The target was a MerR family transcriptional regulator from Bacillaceae. Its binding site was a helical surface in the C-terminal part of the chain, where aliphatic and aromatic side chains lay among polar and charged ones.

Target sequence: MFCRTVTFDCILSKLYNSNTIYLKWGGLSLGIEYRIGELAEIAQVSKRTIDYYTKLGLLEAKRSESNYRYYSTEAIETLRFIEHCKKMRISLEEIKDLLQTNYNQKNCVFEQIQQISNQMIELEAKLAQLVPVISDMNDCDKNALVDSLSHHTFPLFETLKHFVK

Starting design, a 73-residue minibinder: SESEETKKKKKEIEKLLKKGEKKLAKKKGPKGKFEKAILRFFAAMFAVFDDLAKNNPDIFERFYKILAEFIDN

Predicted structure:
Amino acid sequence: MFCRTVTFDCILSKLYNSNTIYLKWGGLSLGIEYRIGELAEIAQVSKRTIDYYTKLGLLEAKRSESNYRYYSTEAIETLRFIEHCKKMRISLEEIKDLLQTNYNQKNCVFEQIQQISNQMIELEAKLAQLVPVISDMNDCDKNALVDSLSHHTFPLFETLKHFVK
Amino acid sequence: SESEETKKKKKEIEKLLKKGEKKLAKKKGPKGKFEKAILRFFAAMFAVFDDLAKNNPDIFERFYKILAEFIDN
Repeated sequence: MFCRTVTFDCILSKLYNSNTIYLKWGGLSLGIEYRIGELAEIAQVSKRTIDYYTKLGLLEAKRSESNYRYYSTEAIETLRFIEHCKKMRISLEEIKDLLQTNYNQKNCVFEQIQQISNQMIELEAKLAQLVPVISDMNDCDKNALVDSLSHHTFPLFETLKHFVK
Repeated sequence: SESEETKKKKKEIEKLLKKGEKKLAKKKGPKGKFEKAILRFFAAMFAVFDDLAKNNPDIFERFYKILAEFIDN
């Protein structure tokens, strides 16, 4: 079976499914705060699970002046990361180590920037390999690919434009 | 077939990419390499959209605005 878009769609799907790791590095807090019920709805995780992860130290809860417990937007990405790891049967102790490693690497901006540069170069090379395959696609398949590419690439463009400023 | 407006926008994008190449050509070090990698990525994505989205002028309008912010700011 030949999949005419396997390598490109596979890469985009893996990047999208790993979006938690990407957004954690480049996802700055937007000042938006969530109560546990709002976080549970957005992350599609029970309140009990969020409370459990908070008690284990995997999530950081904050207290408002009115003594409400709340979570930052970063908690959404952390929850998605934890749930992905659990699907891969990674233990909670190992997940905690992975989160700590990502936190420490957050302080090494140049290493993260260099890693992103290498990933863009790799993506450019894969896109160039796809040109002959894309040339042979019908308009319906091309339109589907354009929709997928636009959905994934324009948020990246918006982020990348800020690195010069 | 492509509209006249879309053809003009693509030429504007090509001019911006050339301007960026000249602007970044003098830069050295890790920051310069990263900025060049970003510009190369924009150029690669333009080539992909040019091939795939010939009848979608909104994509080129959005792309131009973002690229202009990267190059001119």

Residues numbered above 100 belong to the target, and lower numbers belong to the binder unless stated otherwise. At the start, binder helix 2 ran from F34, beside I113 and F163, to L52, beside I134 and V146, while helix 3 lay against F154, F157 and K161. All structures and outcomes were computed by prediction, and none was measured in an assay.

Step 1 tried F63→H, and predicted binding dropped sharply. In helix 3, F63 had rested against F154 and F157. The variant could not be placed reliably on the target, so its contacts were unknown, but the smaller, more polar histidine ring probably made a poor partner for these phenylalanines.

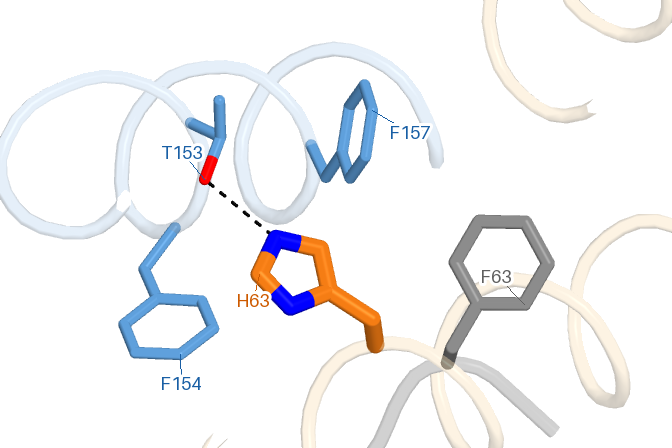
Binder F63→H beside target T153, F154 and F157, with the old side chain gray, the new one orange and target residues blue. In every panel, a dashed line is a polar contact in that particular model; the discussion ignores those that don't recur across predictions.

When F34→L and F41→L were introduced in step 2, the predicted verdict was impairment. Both lay in helix 2. L34 kept I113 and F163 but lost I116 and M120, while L41 kept L123 and F157 but lost M120, L156 and L160. The binder also shifted on the target. Shrinking both rings may have left the surface around M120 underfilled.

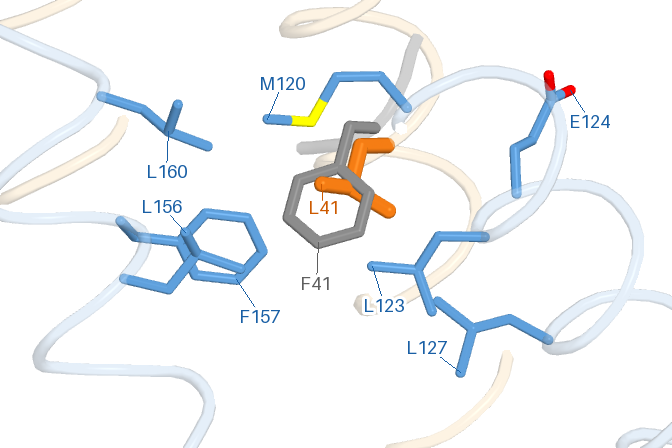
Binder F41→L with target M120, L123, L156, F157 and L160.

Under F41→L and D51→E, in step 3, the modelled interface became stronger. L41 gave up L156 and L160, kept M120, L123 and F157, and added E124. Farther along helix 2, D51 had only grazed S135, whereas E51 lay against V131 and I134, plausibly because of its extra methylene. Neither replacement could be credited alone, and both entered the working design.

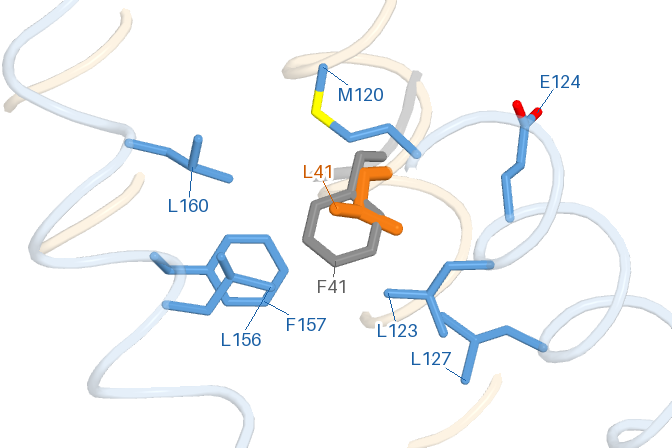
Binder F41→L with target M120, L123, E124 and F157.

The step 4 pair, F42→W and L52→Y, seemed to hurt predicted binding severely. In helix 2, F42 had touched F157, and L52 had sat among I134, K142, L145 and V146. No dependable arrangement emerged for the variant. One or both larger side chains may have lacked room.

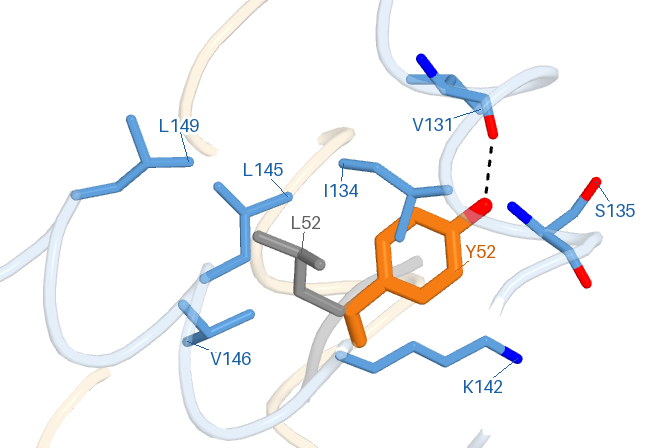
Binder L52→Y with target I134, K142, L145 and V146.

Step 5 tried R40→M with L41→G, and binding fell steeply in the model. R40 had formed a salt bridge with E124, and L41 had contacted M120, L123, E124 and F157. The variant's placement was uncertain. Methionine carries no charge, and glycine removes the side chain and tends to destabilize helices, so either could have contributed.

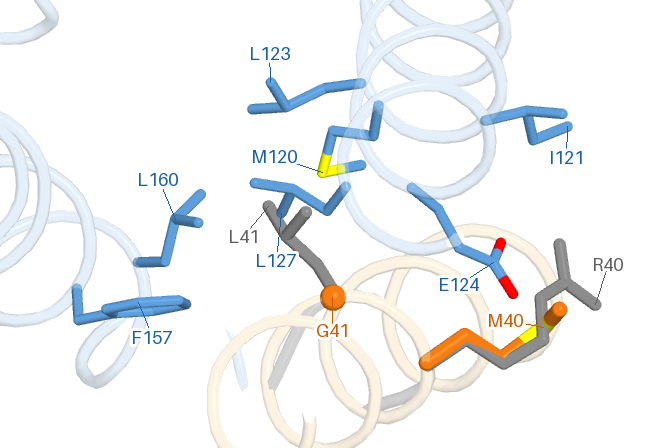
Binder R40→M and L41→G near target M120, L123, E124 and F157, with the variant laid onto the earlier design's pose.

With L41→F and F49→K introduced in step 6, the prediction was a large impairment. L41 had lain against M120 and its neighbors, and F49, also in helix 2, against S150 and F154. No trustworthy complex was obtained afterward. Because the starting design had accommodated F41, the likelier cause was the charged lysine replacing a ring next to F154.

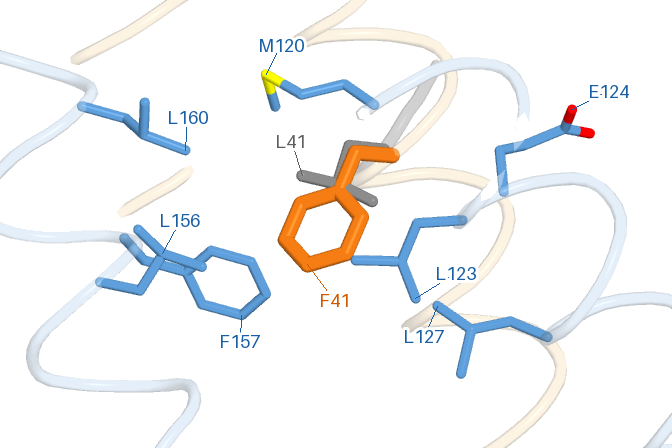
Binder L41→F with target M120, L123, F157 and L160.

Under F34→V and I38→N, in step 7, the predicted interface weakened. V34 kept I113 and F163 and reached V164, but lost I116 and M120. One helical turn along, N38 stayed against L160 and hydrogen-bonded to its backbone, but lost the isoleucine's contact with M120. The new bond apparently did not repay the loss of nonpolar packing.

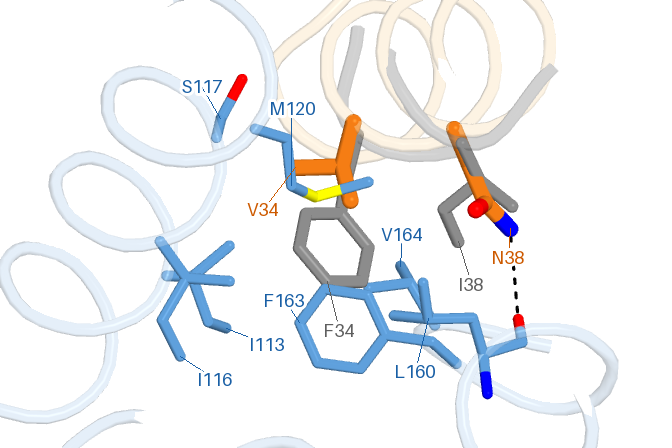
Binder F34→V and I38→N with target I113, I116, M120, L160 and F163.

In step 8, A37→L together with I66→Q appeared to help predicted binding. In helix 2, A37 had scarcely reached M120, while L37 covered S117, M120 and I121. In helix 3, I66 had touched F154, F157 and E158; Q66 kept F154 and made hydrogen bonds to K161, one involving backbone. Added nonpolar bulk and a polar partner for the lysine were both plausible gains, although I38 and L41 lost touch with M120. Both replacements were carried forward.

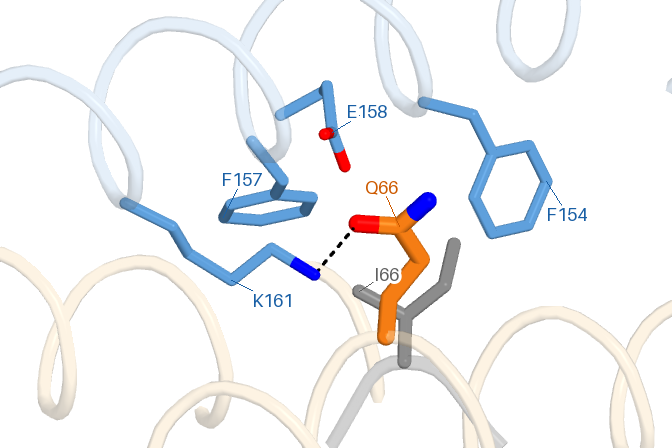
Binder I66→Q with target F154, F157, E158 and K161.

Step 9 tried I59→L in helix 3, and predicted binding rose. Both isomers leaned on F154, and the only other difference was a lost contact between F49 and T153, so the contacts did not explain the gain. L59 joined the working design.

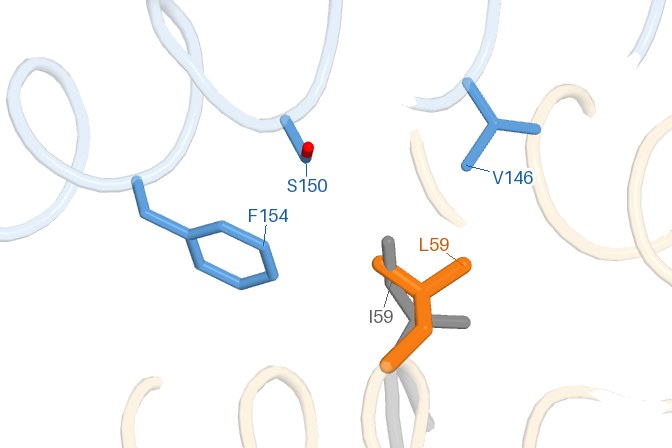
Binder I59→L with target V146, S150 and F154.

When L41→Y was introduced in step 10, the computed verdict was impairment. Tyrosine kept L123 and F157, added L127, L156 and L160, and hydrogen-bonded to T153. However, it lacked the leucine's contacts with E124 and with M120, the latter present again in the working design, and L37 also lost M120. Those losses, or the cost of burying a hydroxyl, may have outweighed the wider reach.

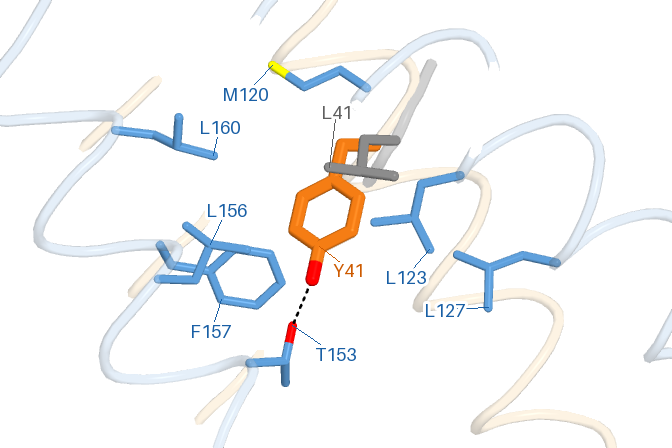
Binder L41→Y with target M120, L123, L127, T153 and F157.

Under K33→Y and F63→H, in step 11, the modelled interface became weaker. In helix 2, K33 had made no lasting contact, and Y33 only brushed S117 and I121. H63 remained on F154 and hydrogen-bonded to T153, while Q66 lost a hydrogen bond to K161 and gained one to the F154 backbone. Given step 1, histidine was the likelier liability.

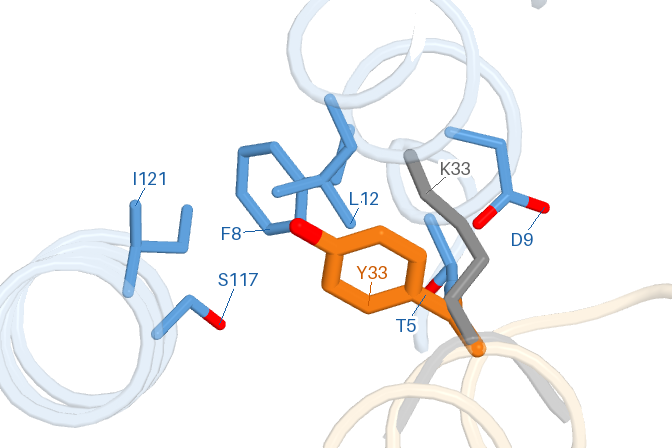
Binder K33→Y near target S117 and I121, with the old binder laid onto the new pose.

The step 12 pair, K28→S and E69→D, seemed not to matter for predicted binding. Loop position 28 had no stable contact before or after. In helix 3, D69 preserved the salt bridge to K161, though it sat near the like charge of E158. The shorter acid apparently served about as well, and the working design was left unchanged.

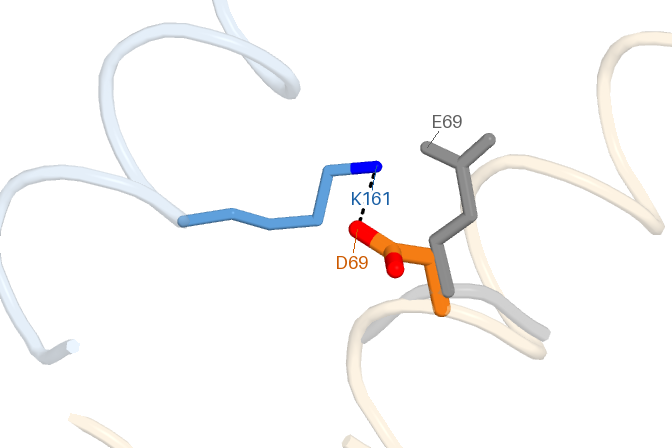
Binder E69→D with target K161.

Step 13 tried L37→V with F63→L, and computed binding dropped. V37 held M120 and I121 but no longer reached S117, while L63 touched F154 as the phenylalanine had. Elsewhere, I38 lost V164, and Q66 lost its backbone hydrogen bond with K161. Either smaller side chain may have filled its space less well.

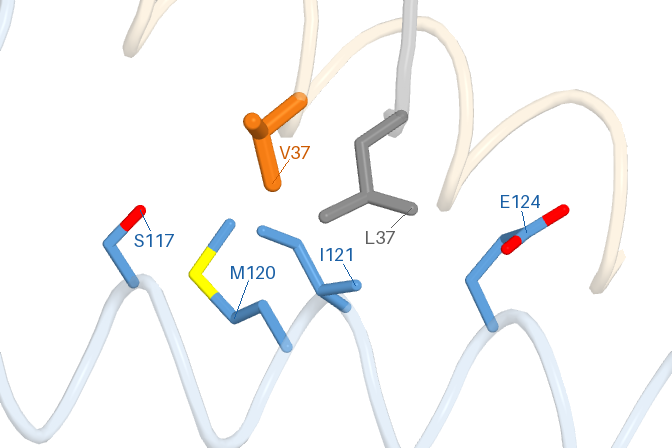
Binder L37→V with target S117, M120 and I121.

When the reversion Q66→I was introduced in step 14, the prediction was impairment. Isoleucine kept F154 and regained F157 and E158, but could not reproduce the hydrogen bonds to K161. This isolated one half of step 8 and suggested that polar bonding was worth more here than extra nonpolar contact.

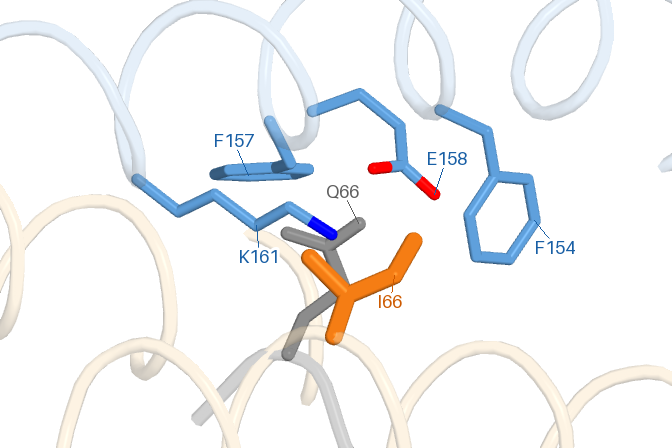
Binder Q66→I with target F154, F157, E158 and K161.

Under F34→A and F49→I, in step 15, the predicted interface became far weaker. F34 had contacted target W25, I116, M120, F163 and V164, whereas alanine only skimmed V164. F49 had lain on L149 and S150, but isoleucine found no consistent partner. Binder K31 also lost its hold on V164. Packing was thus stripped from two separate parts of helix 2, which probably explained the size of the decline.

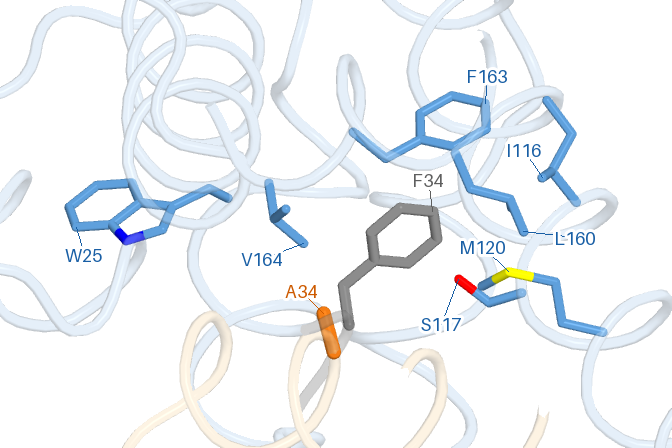
Binder F34→A with target W25, I116, M120, F163 and V164.

In step 16, P30→I with K33→Y seemed to help predicted binding. Early in helix 2, P30 had touched target residues L28 and S29, while I30 made no persistent contact. Unlike the lysine, Y33 lay against S117 and hydrogen-bonded to it. F34 gained I113 and S117, though both it and K31 lost V164. The tyrosine's bond or a helix adjustment on removing proline could have been responsible, and both replacements were kept.

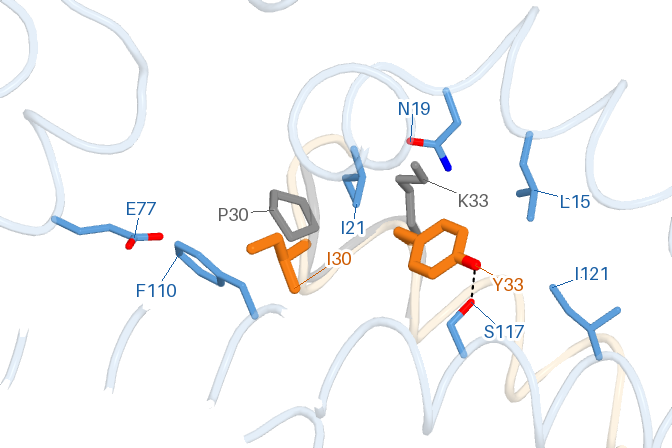
Binder P30→I and K33→Y with target residues including F110, S117 and I121, with the old binder laid onto the new pose.

The step 16 design was the best overall and was predicted to bind far better than the start. It carried P30→I, K33→Y, A37→L, F41→L, D51→E, I59→L and I66→Q.

Final sequence: SESEETKKKKKEIEKLLKKGEKKLAKKKGIKGYFEKLILRLFAAMFAVFDELAKNNPDLFERFYKQLAEFIDN

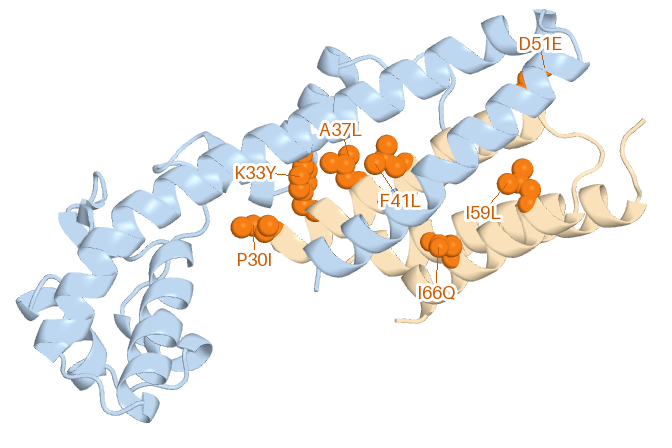
The whole final complex, with the target pale blue, the binder pale orange and side chains that differ from the start as orange spheres.

Overall, the predictions favored a broad nonpolar face on helix 2, with side chains sized to each patch. This meant phenylalanine at 34 against I113, I116, M120 and F163, leucines at 37 and 41 around M120, I38 on L160, F42 on F157, F49 by L149 and S150, and L52 by I134 and V146. On helix 3, they favored leucine at 59 and phenylalanine at 63 against F154. Polar groups complemented this face: Y33 at S117, R40 at E124, E51 near S135, and glutamine at 66 with either acid at 69 facing K161. Single replacements supported the preferences at 41, 59, 63 and 66, while the rest were inferred from paired changes and contacts.

The predictions disfavored histidine at 63, tyrosine at 41 and isoleucine at 66. They also went against every pair that shrank F34 or replaced F49, against enlarging 42 and 52 together, and against losing the charge at 40 along with the side chain at 41. New hydrogen bonds accompanied predicted gains at 33 and 66, but losses at 38, 41 and 63, where nonpolar side chains appeared the safer choice.